The target was the lipocalin-like domain protein from Bacteroidota.

Target sequence: MKKAFALILLVFSVYSVMAQTNNTRSKPNKGKIIAPRGGQSSMFPLAGTWTLKAAEVILPDGTHITDPGLGKDAKGVLMIDAEGQYSLQIFKTDRPKFASGDKKRGTPGEYASALLGLSTHAGHIKIDTAKKLLQFDIDYAAYPNWEHTSQTRQYTLKGDELYYQLPANAGAGTIAASIWTRVRSK

Starting minibinder sequence: SSTEKDIEEMRRQVVPAAGRMFEKRLENAEETGDKSVTLASAQAQAERDIETMTREVLALMSQH

In silico complex, binder last:
Amino acid sequence: MKKAFALILLVFSVYSVMAQTNNTRSKPNKGKIIAPRGGQSSMFPLAGTWTLKAAEVILPDGTHITDPGLGKDAKGVLMIDAEGQYSLQIFKTDRPKFASGDKKRGTPGEYASALLGLSTHAGHIKIDTAKKLLQFDIDYAAYPNWEHTSQTRQYTLKGDELYYQLPANAGAGTIAASIWTRVRSK
Amino acid sequence: SSTEKDIEEMRRQVVPAAGRMFEKRLENAEETGDKSVTLASAQAQAERDIETMTREVLALMSQH
């Protein structure tokens, strides 16, 4: 039976956002973000502690599914200070423990599961509020190939919700996306 | 294996999107009169879309 596809086309913003992942070994990218002059806010808009709301992938038809590598119960924290220094951690909650109980005596599968079920990196964030671009300049990461690289995301910030996504892959169409909620402790 | 089970679960999660893309291809071909799109060719493309999306989702895991 042929179903009429009821696609609600979300109108894309008229601004095409170019965001690129840069995985080359390089010095931290020089951001285009300049501290505001006097009379403007000097606070970094993303400053705060954020908990992970969802880690998703966007399929070529525009639907969002939970990232299967992390699952719907993944836990994460993103801490960003007033100067844009950050620490990001996401963990799949059901990663197998090492049978030996000894971190130095895992099986290859146990080491692989421990690494594949996480995303951690830290460094400095730069944003371009006009282009809605967020850049991670990564100093430290659990996956060593990310260290000393820069990764760009398209972002939106609505109140206490931070959304960002990887740029569209030419020819692939599948995009990773992350959703964070700001913690209000006071 | 658990890796093989994870791949099969991932395939299951992308099948609905492949189905919607399949239906869209048939609809677009009818609207434009494109006779190069047949039921068979659209089904073959849907199978390739499942494989492609499965590989891309695997490659993107943990890129958050």

All structures and outcomes here were predicted by computation rather than measured, and real binding may differ.

## Step 1: positions 20, 26, 57 and 63

Four replacements were made in the binder: R to V at position 20, L to E at 26, V to L at 57 and Q to K at 63. The variant ranked lower than the starting design, which remained the running best. Binder R20 had formed a salt bridge with target D61 and a hydrogen bond with T63, neither of which valine can make. Binder V57 had rested against target P68, and Q63 against target W146. The new complex could not be modelled reliably, so its contacts were unknown.

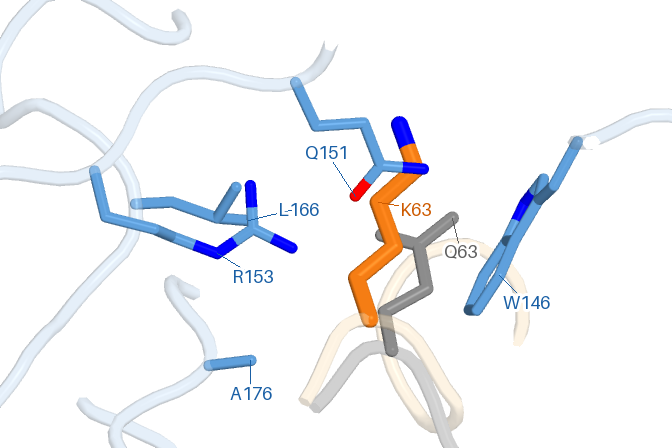
Q to K at position 63 near target W146, Q151 and R153, with the old side chain gray, the new one orange and target residues blue. Dashes in these pictures mark polar contacts in a single prediction; the discussion ignores those that don't recur across predictions.

## Step 2: position 11

The replacement of R to Y at position 11, in the first helix, was favored by the calculation and gave a new running best. Neither side chain held a lasting contact with the target. The binder shifted, however: its S2 gained a hydrogen bond to target D94, and its D6 and M61 settled against target P68, while its A17 left target L59. The benefit was probably indirect, arising from how the helix sat.

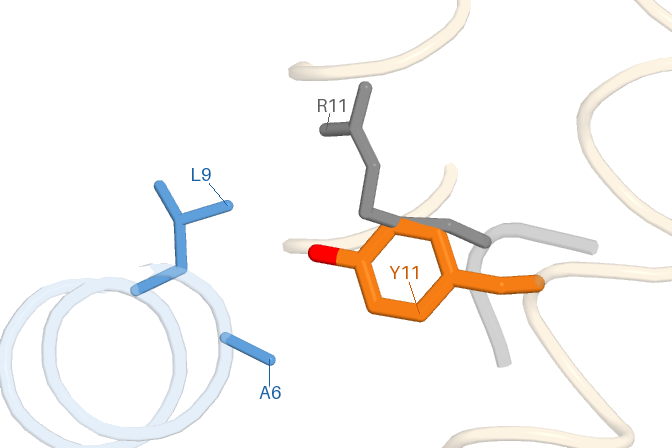
R to Y at position 11 near target A6 and L9, with the old binder laid onto the new pose.

## Step 3: positions 7, 21, 59 and 63

This step combined I to L at position 7, M to H at 21, A to S at 59 and Q to R at 63. It ranked far lower and was dropped. Binder M21 had lain against target P60 and D61, A59 against target V17 and Q63 against target W146, while I7 had only grazed target P68. More polar side chains may have suited those surfaces poorly, but no dependable structure emerged to test the idea.

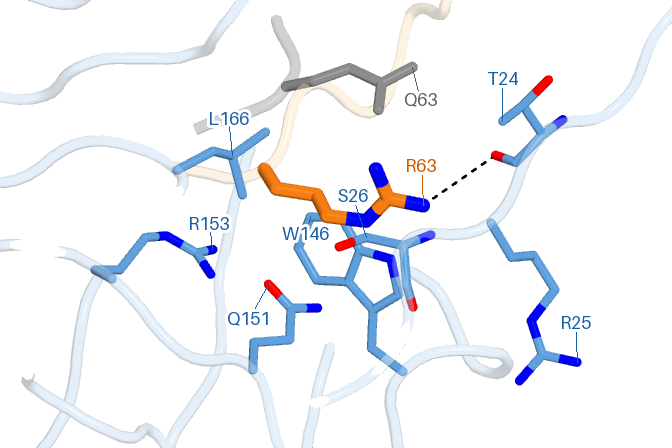
Q to R at position 63 near target R25, W146 and R153.

## Step 4: positions 6 and 56

Together, D to N at position 6 and E to A at 56 were predicted to be harmless but no help, and the running best stood. Binder N6 traded the aspartate's salt bridge with target K92 for a hydrogen bond to the backbone of target P68, and binder S2 picked up K92. Binder A56 still touched target T174 but lacked the glutamate's hydrogen bonds to it, and binder M10 left P68. Gains and losses may have cancelled.

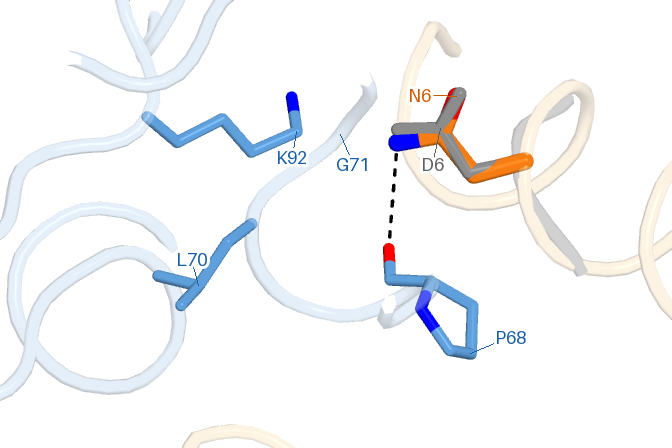
D to N at position 6 near target P68 and K92, with the old binder laid onto the new pose.

## Step 5: positions 3 and 20

With T to D at position 3 and R to H at 20, the design underperformed in silico and was set aside. Binder D3 gained a salt bridge with target K92. Binder H20, shorter than arginine and mostly uncharged, only brushed target D61 and lost the hydrogen bond to T63. The new charge pair apparently did not compensate for the old one.

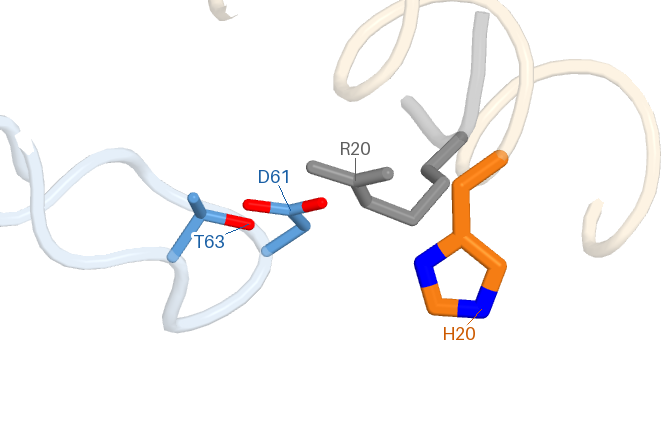
R to H at position 20 near target D61 and T63.

## Step 6: positions 6 and 62

D to N at position 6 was paired with S to G at 62. Predicted affinity increased, and both replacements entered the running best. Binder N6 again bonded to the backbone of target P68, and binder S2 to target K92. In the binder's terminal loop, G62 kept the backbone hydrogen bonds to target D67 and S119 while giving up serine's contacts with L70 and L116. Glycine's flexibility may have eased the loop's fit, although its share of the gain was not isolated.

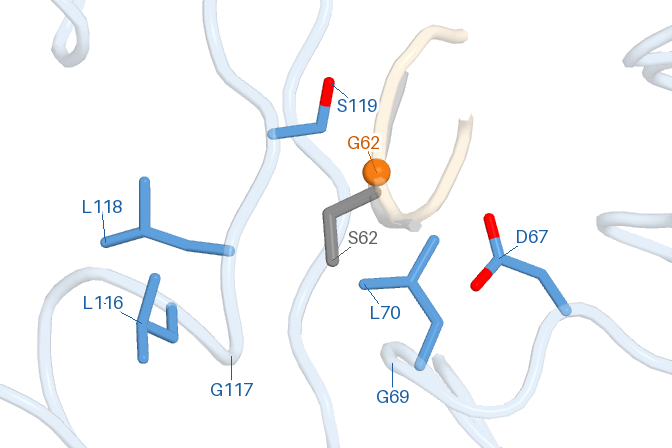
S to G at position 62 near target D67, L70, L116 and S119.

## Step 7: positions 9, 43, 58 and 59

The replacements were E to K at position 9, Q to E at 43, L to I at 58 and A to D at 59. This variant outperformed the running best in silico and took its place. Of the four new side chains, only I58 engaged the target, meeting V11 in its hydrophobic N-terminal helix. As the pose adjusted, binder Y11 reached target L7 and binder L60 reached target A176. Added nonpolar contact was a plausible cause, though no single replacement could be credited.

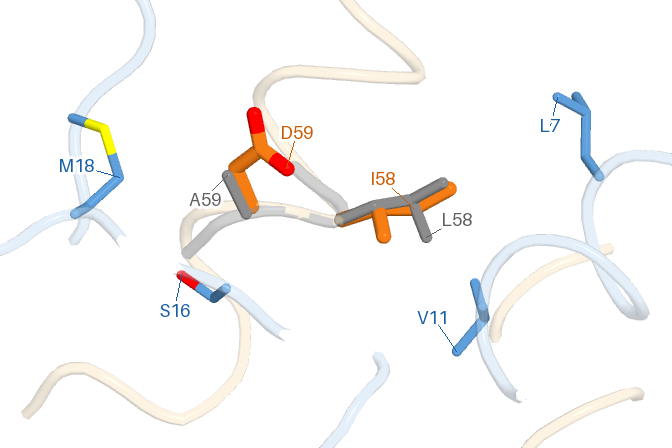
L to I at position 58 and A to D at 59 near target L7 and V11, with the old binder laid onto the new pose.

## Step 8: positions 14 and 56

The calculation strongly disfavored V to A at position 14 combined with E to Q at 56, and neither was kept. Binder V14 had covered target L59, which the smaller alanine no longer reached. Binder Q56 still hydrogen-bonded to target T174, making the lost hydrophobic contact the likelier cause. The binder also moved, separating its S2 from target D94 and its Y11 from target L7.

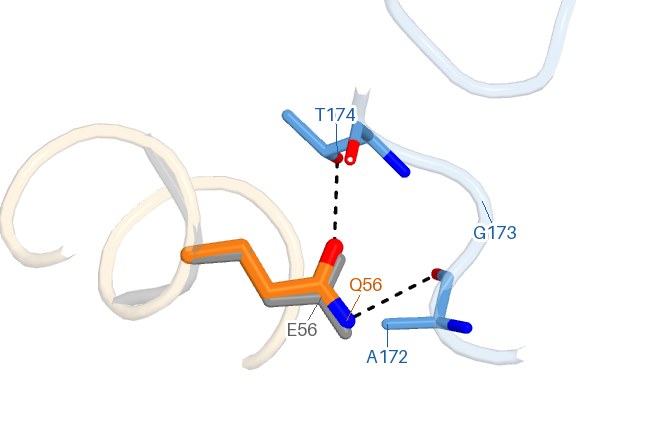
E to Q at position 56 near target A172 and T174, with the old binder laid onto the new pose.

## Step 9: position 19

On its own, G to K at position 19 was predicted to be very harmful and was discarded. The glycine had no stable target contact, and the lysine merely skimmed target K3. Binder Y11 lost target L7, while binder T3 gained a hydrogen bond to target K92. These changes hardly explained so large a fall, though like-charge repulsion or crowding within the binder may have contributed.

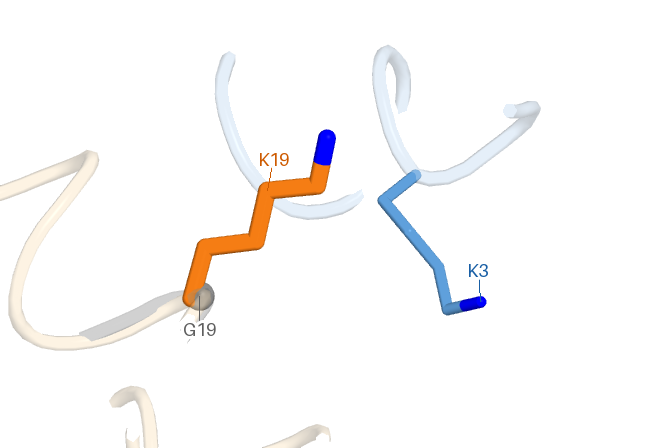
G to K at position 19 near target K3, with the old binder laid onto the new pose.

## Step 10: positions 7 and 17

After I to V at position 7 and A to S at 17, predicted affinity decreased sharply, leaving the running best unchanged. Binder S17 gained a hydrogen bond to target D61 and closer contact with L59, but V7 lost isoleucine's contact with target V11. The start of the helix also let go: binder S2 lost target K92 and D94, and N6 lost its bond to the backbone of target P68. A local gain seemed to be outweighed by the shift in pose.

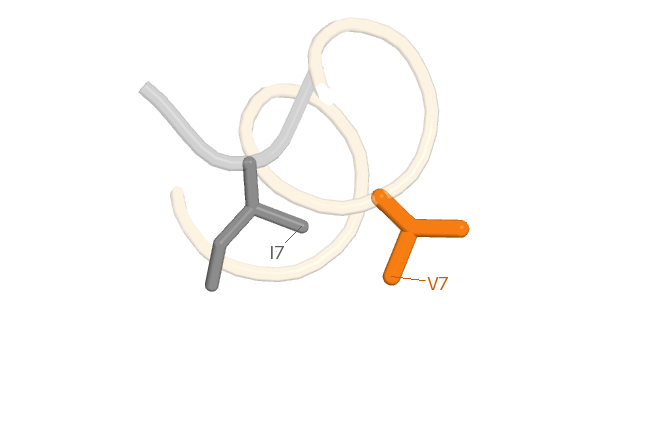
I to V at position 7, with the old binder laid onto the new pose and no target residue close enough to be drawn.

## Step 11: position 7

A design carrying only I to T at position 7 ranked far lower and was not retained. The smaller, more polar threonine did not reach target V11. Binder S2 again came away from target K92 and D94, and binder M10 left target I65. This isolated replacement suggested that isoleucine helped seat the first helix as a whole.

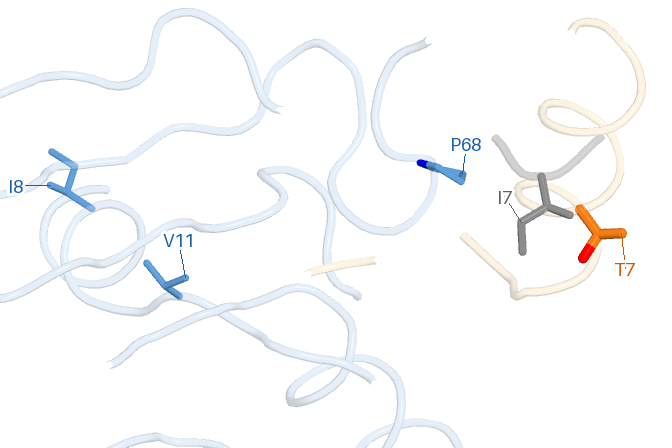
I to T at position 7 near target I8, V11 and P68.

## Step 12: positions 4, 14, 57 and 59

This step made E to V at position 4, V to L at 14, V to S at 57 and D to N at 59. The set was heavily disfavored by the calculation and was abandoned. Binder V57 had nestled among target V57, I65 and P68, a nonpolar patch that serine would be expected to fill poorly. Binder V14 had touched target L59, and E4 target F12. The new pose was too uncertain to assign blame.

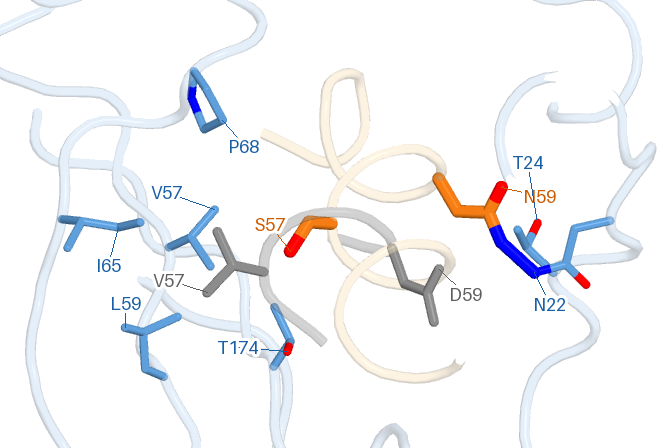
V to S at position 57 and D to N at 59 near target V57, I65 and P68.

## Step 13: positions 56 and 63

E to F at position 56 and Q to W at 63 underperformed badly in silico, so the running best stayed. Binder F56 remained against target A172 and T174 but could not hydrogen-bond to them. Binder W63 spread over target W146, Q151 and L166, while binder L60 lost target A176. Since alanine at position 56 had been tolerated in step 4, aromatic bulk at one or both sites was a better suspect than the missing bond alone.

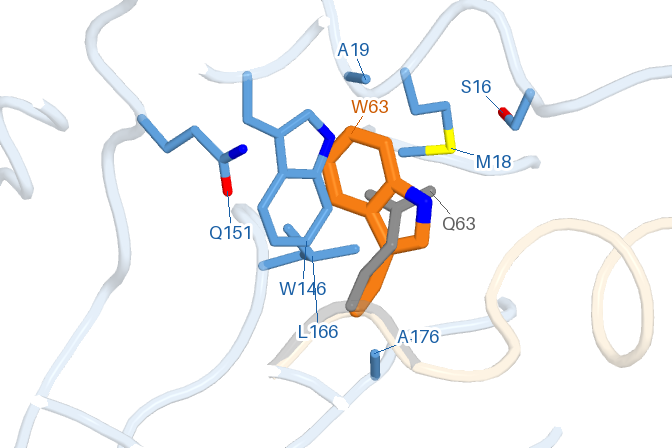
Q to W at position 63 near target W146, Q151 and L166.

## Step 14: positions 16 and 57

The pair P to E at position 16 and V to T at 57 was predicted to be helpful and became the running best. Neither residue at position 16 engaged the target, but removing a proline can make a helix more regular. Binder T57, branched like valine, stayed against target V57 and P68 while losing I65, and binder M21 left target P60. The contacts did not explain the gain, which may have come from the binder's own fold.

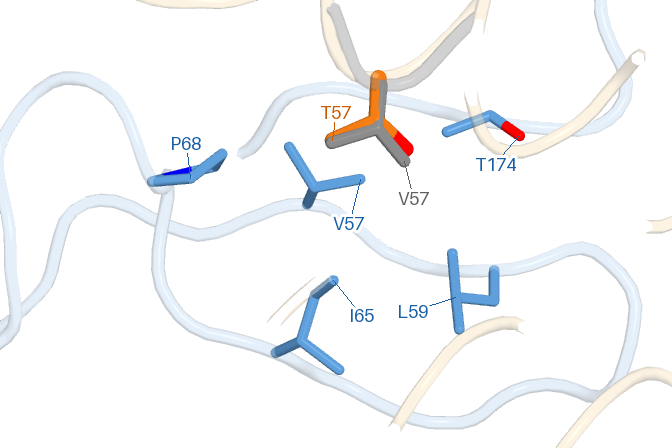
V to T at position 57 near target V57, I65 and P68.

## Step 15: position 20

Predicted affinity decreased with R to Q at position 20, and arginine was retained. The neutral glutamine kept neither the salt bridge with target D61 nor the hydrogen bond to target T63. With nothing else replaced, this was direct support for the value of arginine's charge and reach, in line with steps 1 and 5.

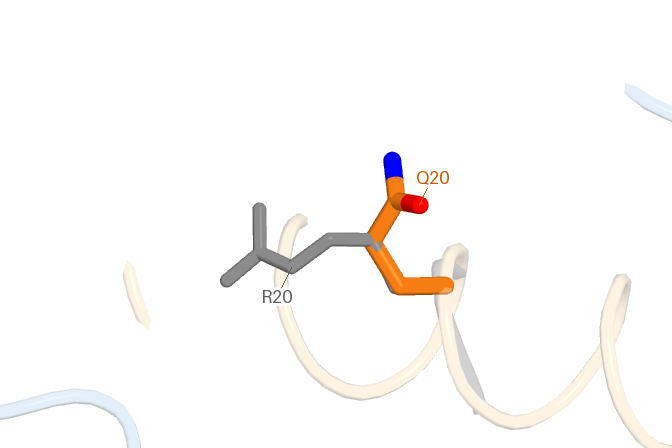
R to Q at position 20, with the old binder laid onto the new pose and no target residue close enough to be drawn.

## Step 16: position 8

E to D at position 8 left the ranking essentially unchanged and was not carried forward. Neither acidic side chain had a persistent partner on the target, so shortening it probably mattered little. Binder M21 regained target P60 without evident benefit.

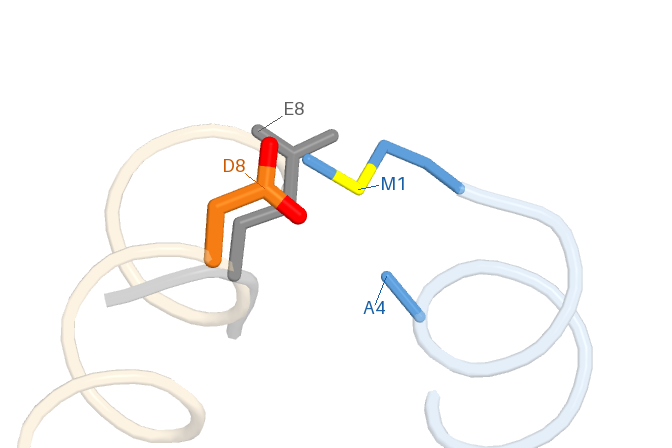
E to D at position 8 near target M1 and A4.

## Step 17: positions 4, 6, 20 and 54

E to M at position 4, N to S at 6, R to K at 20 and T to R at 54 were tried together. The design ranked much lower and was dropped. Binder S6 lost the hydrogen bond to the backbone of target P68, and R54 lost threonine's contact with target L7. Binder K20 kept a positive charge but scarcely reached target D61 and T63, suggesting that arginine's longer, forked side chain mattered too. A new contact between binder M4 and target M18 did not rescue the design.

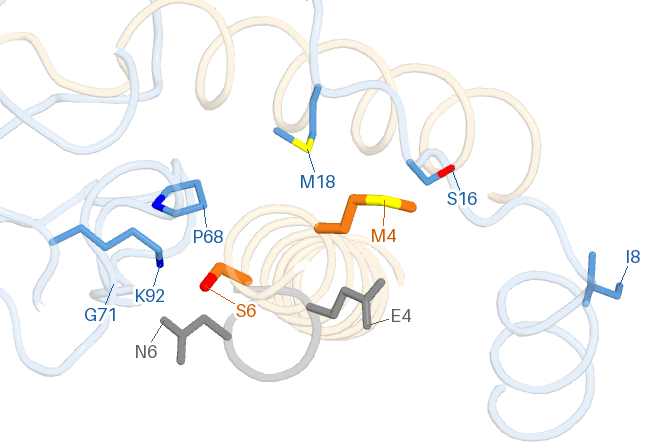
N to S at position 6 and E to M at 4 near target P68, K92 and M18.

## Step 18: positions 3, 6, 7 and 64

The replacements were T to E at position 3, N to M at 6, I to V at 7 and H to V at 64. The calculation disfavored them, and the running best held. Binder H64 had lain against target A55 and I90, with hydrogen bonds to D67, Y164, A177 and S178. Valine kept only nonpolar contact with target A176, A177 and S178. Binder M6 also lost the backbone bond to target P68, although V7 did reach target V11 here. The missing hydrogen bonds were a likely cause, but their effects were not separated.

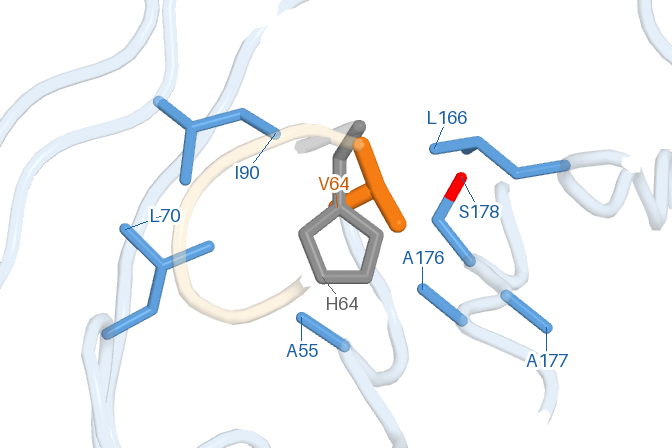
H to V at position 64 near target A55, I90, A177 and S178.

## What the predictions favor

The overall best was the design from step 14, which carried the replacements of steps 2, 6, 7 and 14. It ranked far higher than the start, and its interface was modelled with confidence.

Final sequence: SSTEKNIEKMYRQVVEAAGRMFEKRLENAEETGDKSVTLASAEAQAERDIETMTRETIDLMGQH

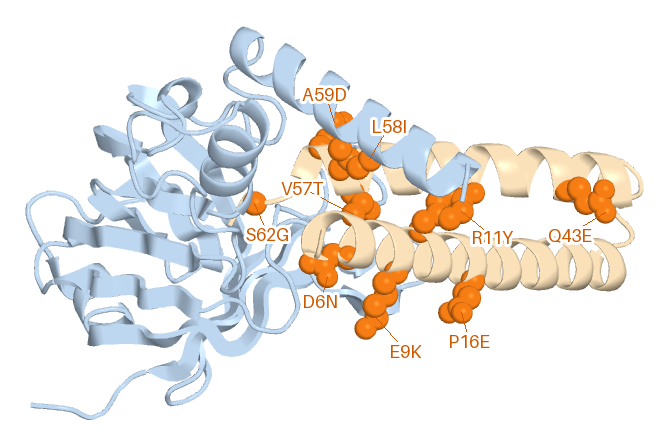
The whole final complex, with the target pale blue, the binder pale orange and side chains that differ from the start as orange spheres.

The predictions favored a hydrophobic center held by well-placed polar groups. Binder M10, V14, M53, T57 and M61 covered target V57, L59, P60, I65 and P68, with medium, branched side chains preferred at positions 14 and 57. Binder L60 lay against target L166 and the stretch from T174 to A176. Binder Y11, T54 and I58 met target L7 and V11, though contacts with that helix varied between models.

Around this center, the calculation favored arginine at position 20 for target D61 and T63, serine at 2 for target K92 and D94, and asparagine at 6 for the backbone of target P68. Binder E56 bonded to target T174 but appeared less essential. In the terminal loop, the preferred design had glycine at 62, bonding through its backbone to target D67 and S119, and histidine at 64, combining ring contact with hydrogen bonds.

The clearest things to avoid, each predicted to be harmful alone, were threonine at position 7, lysine at 19 and glutamine at 20. Other departures from I7 and R20, changes to V14 or H64, and positive or bulky residues at 63 appeared only in lower-ranking combinations, so those warnings were less certain.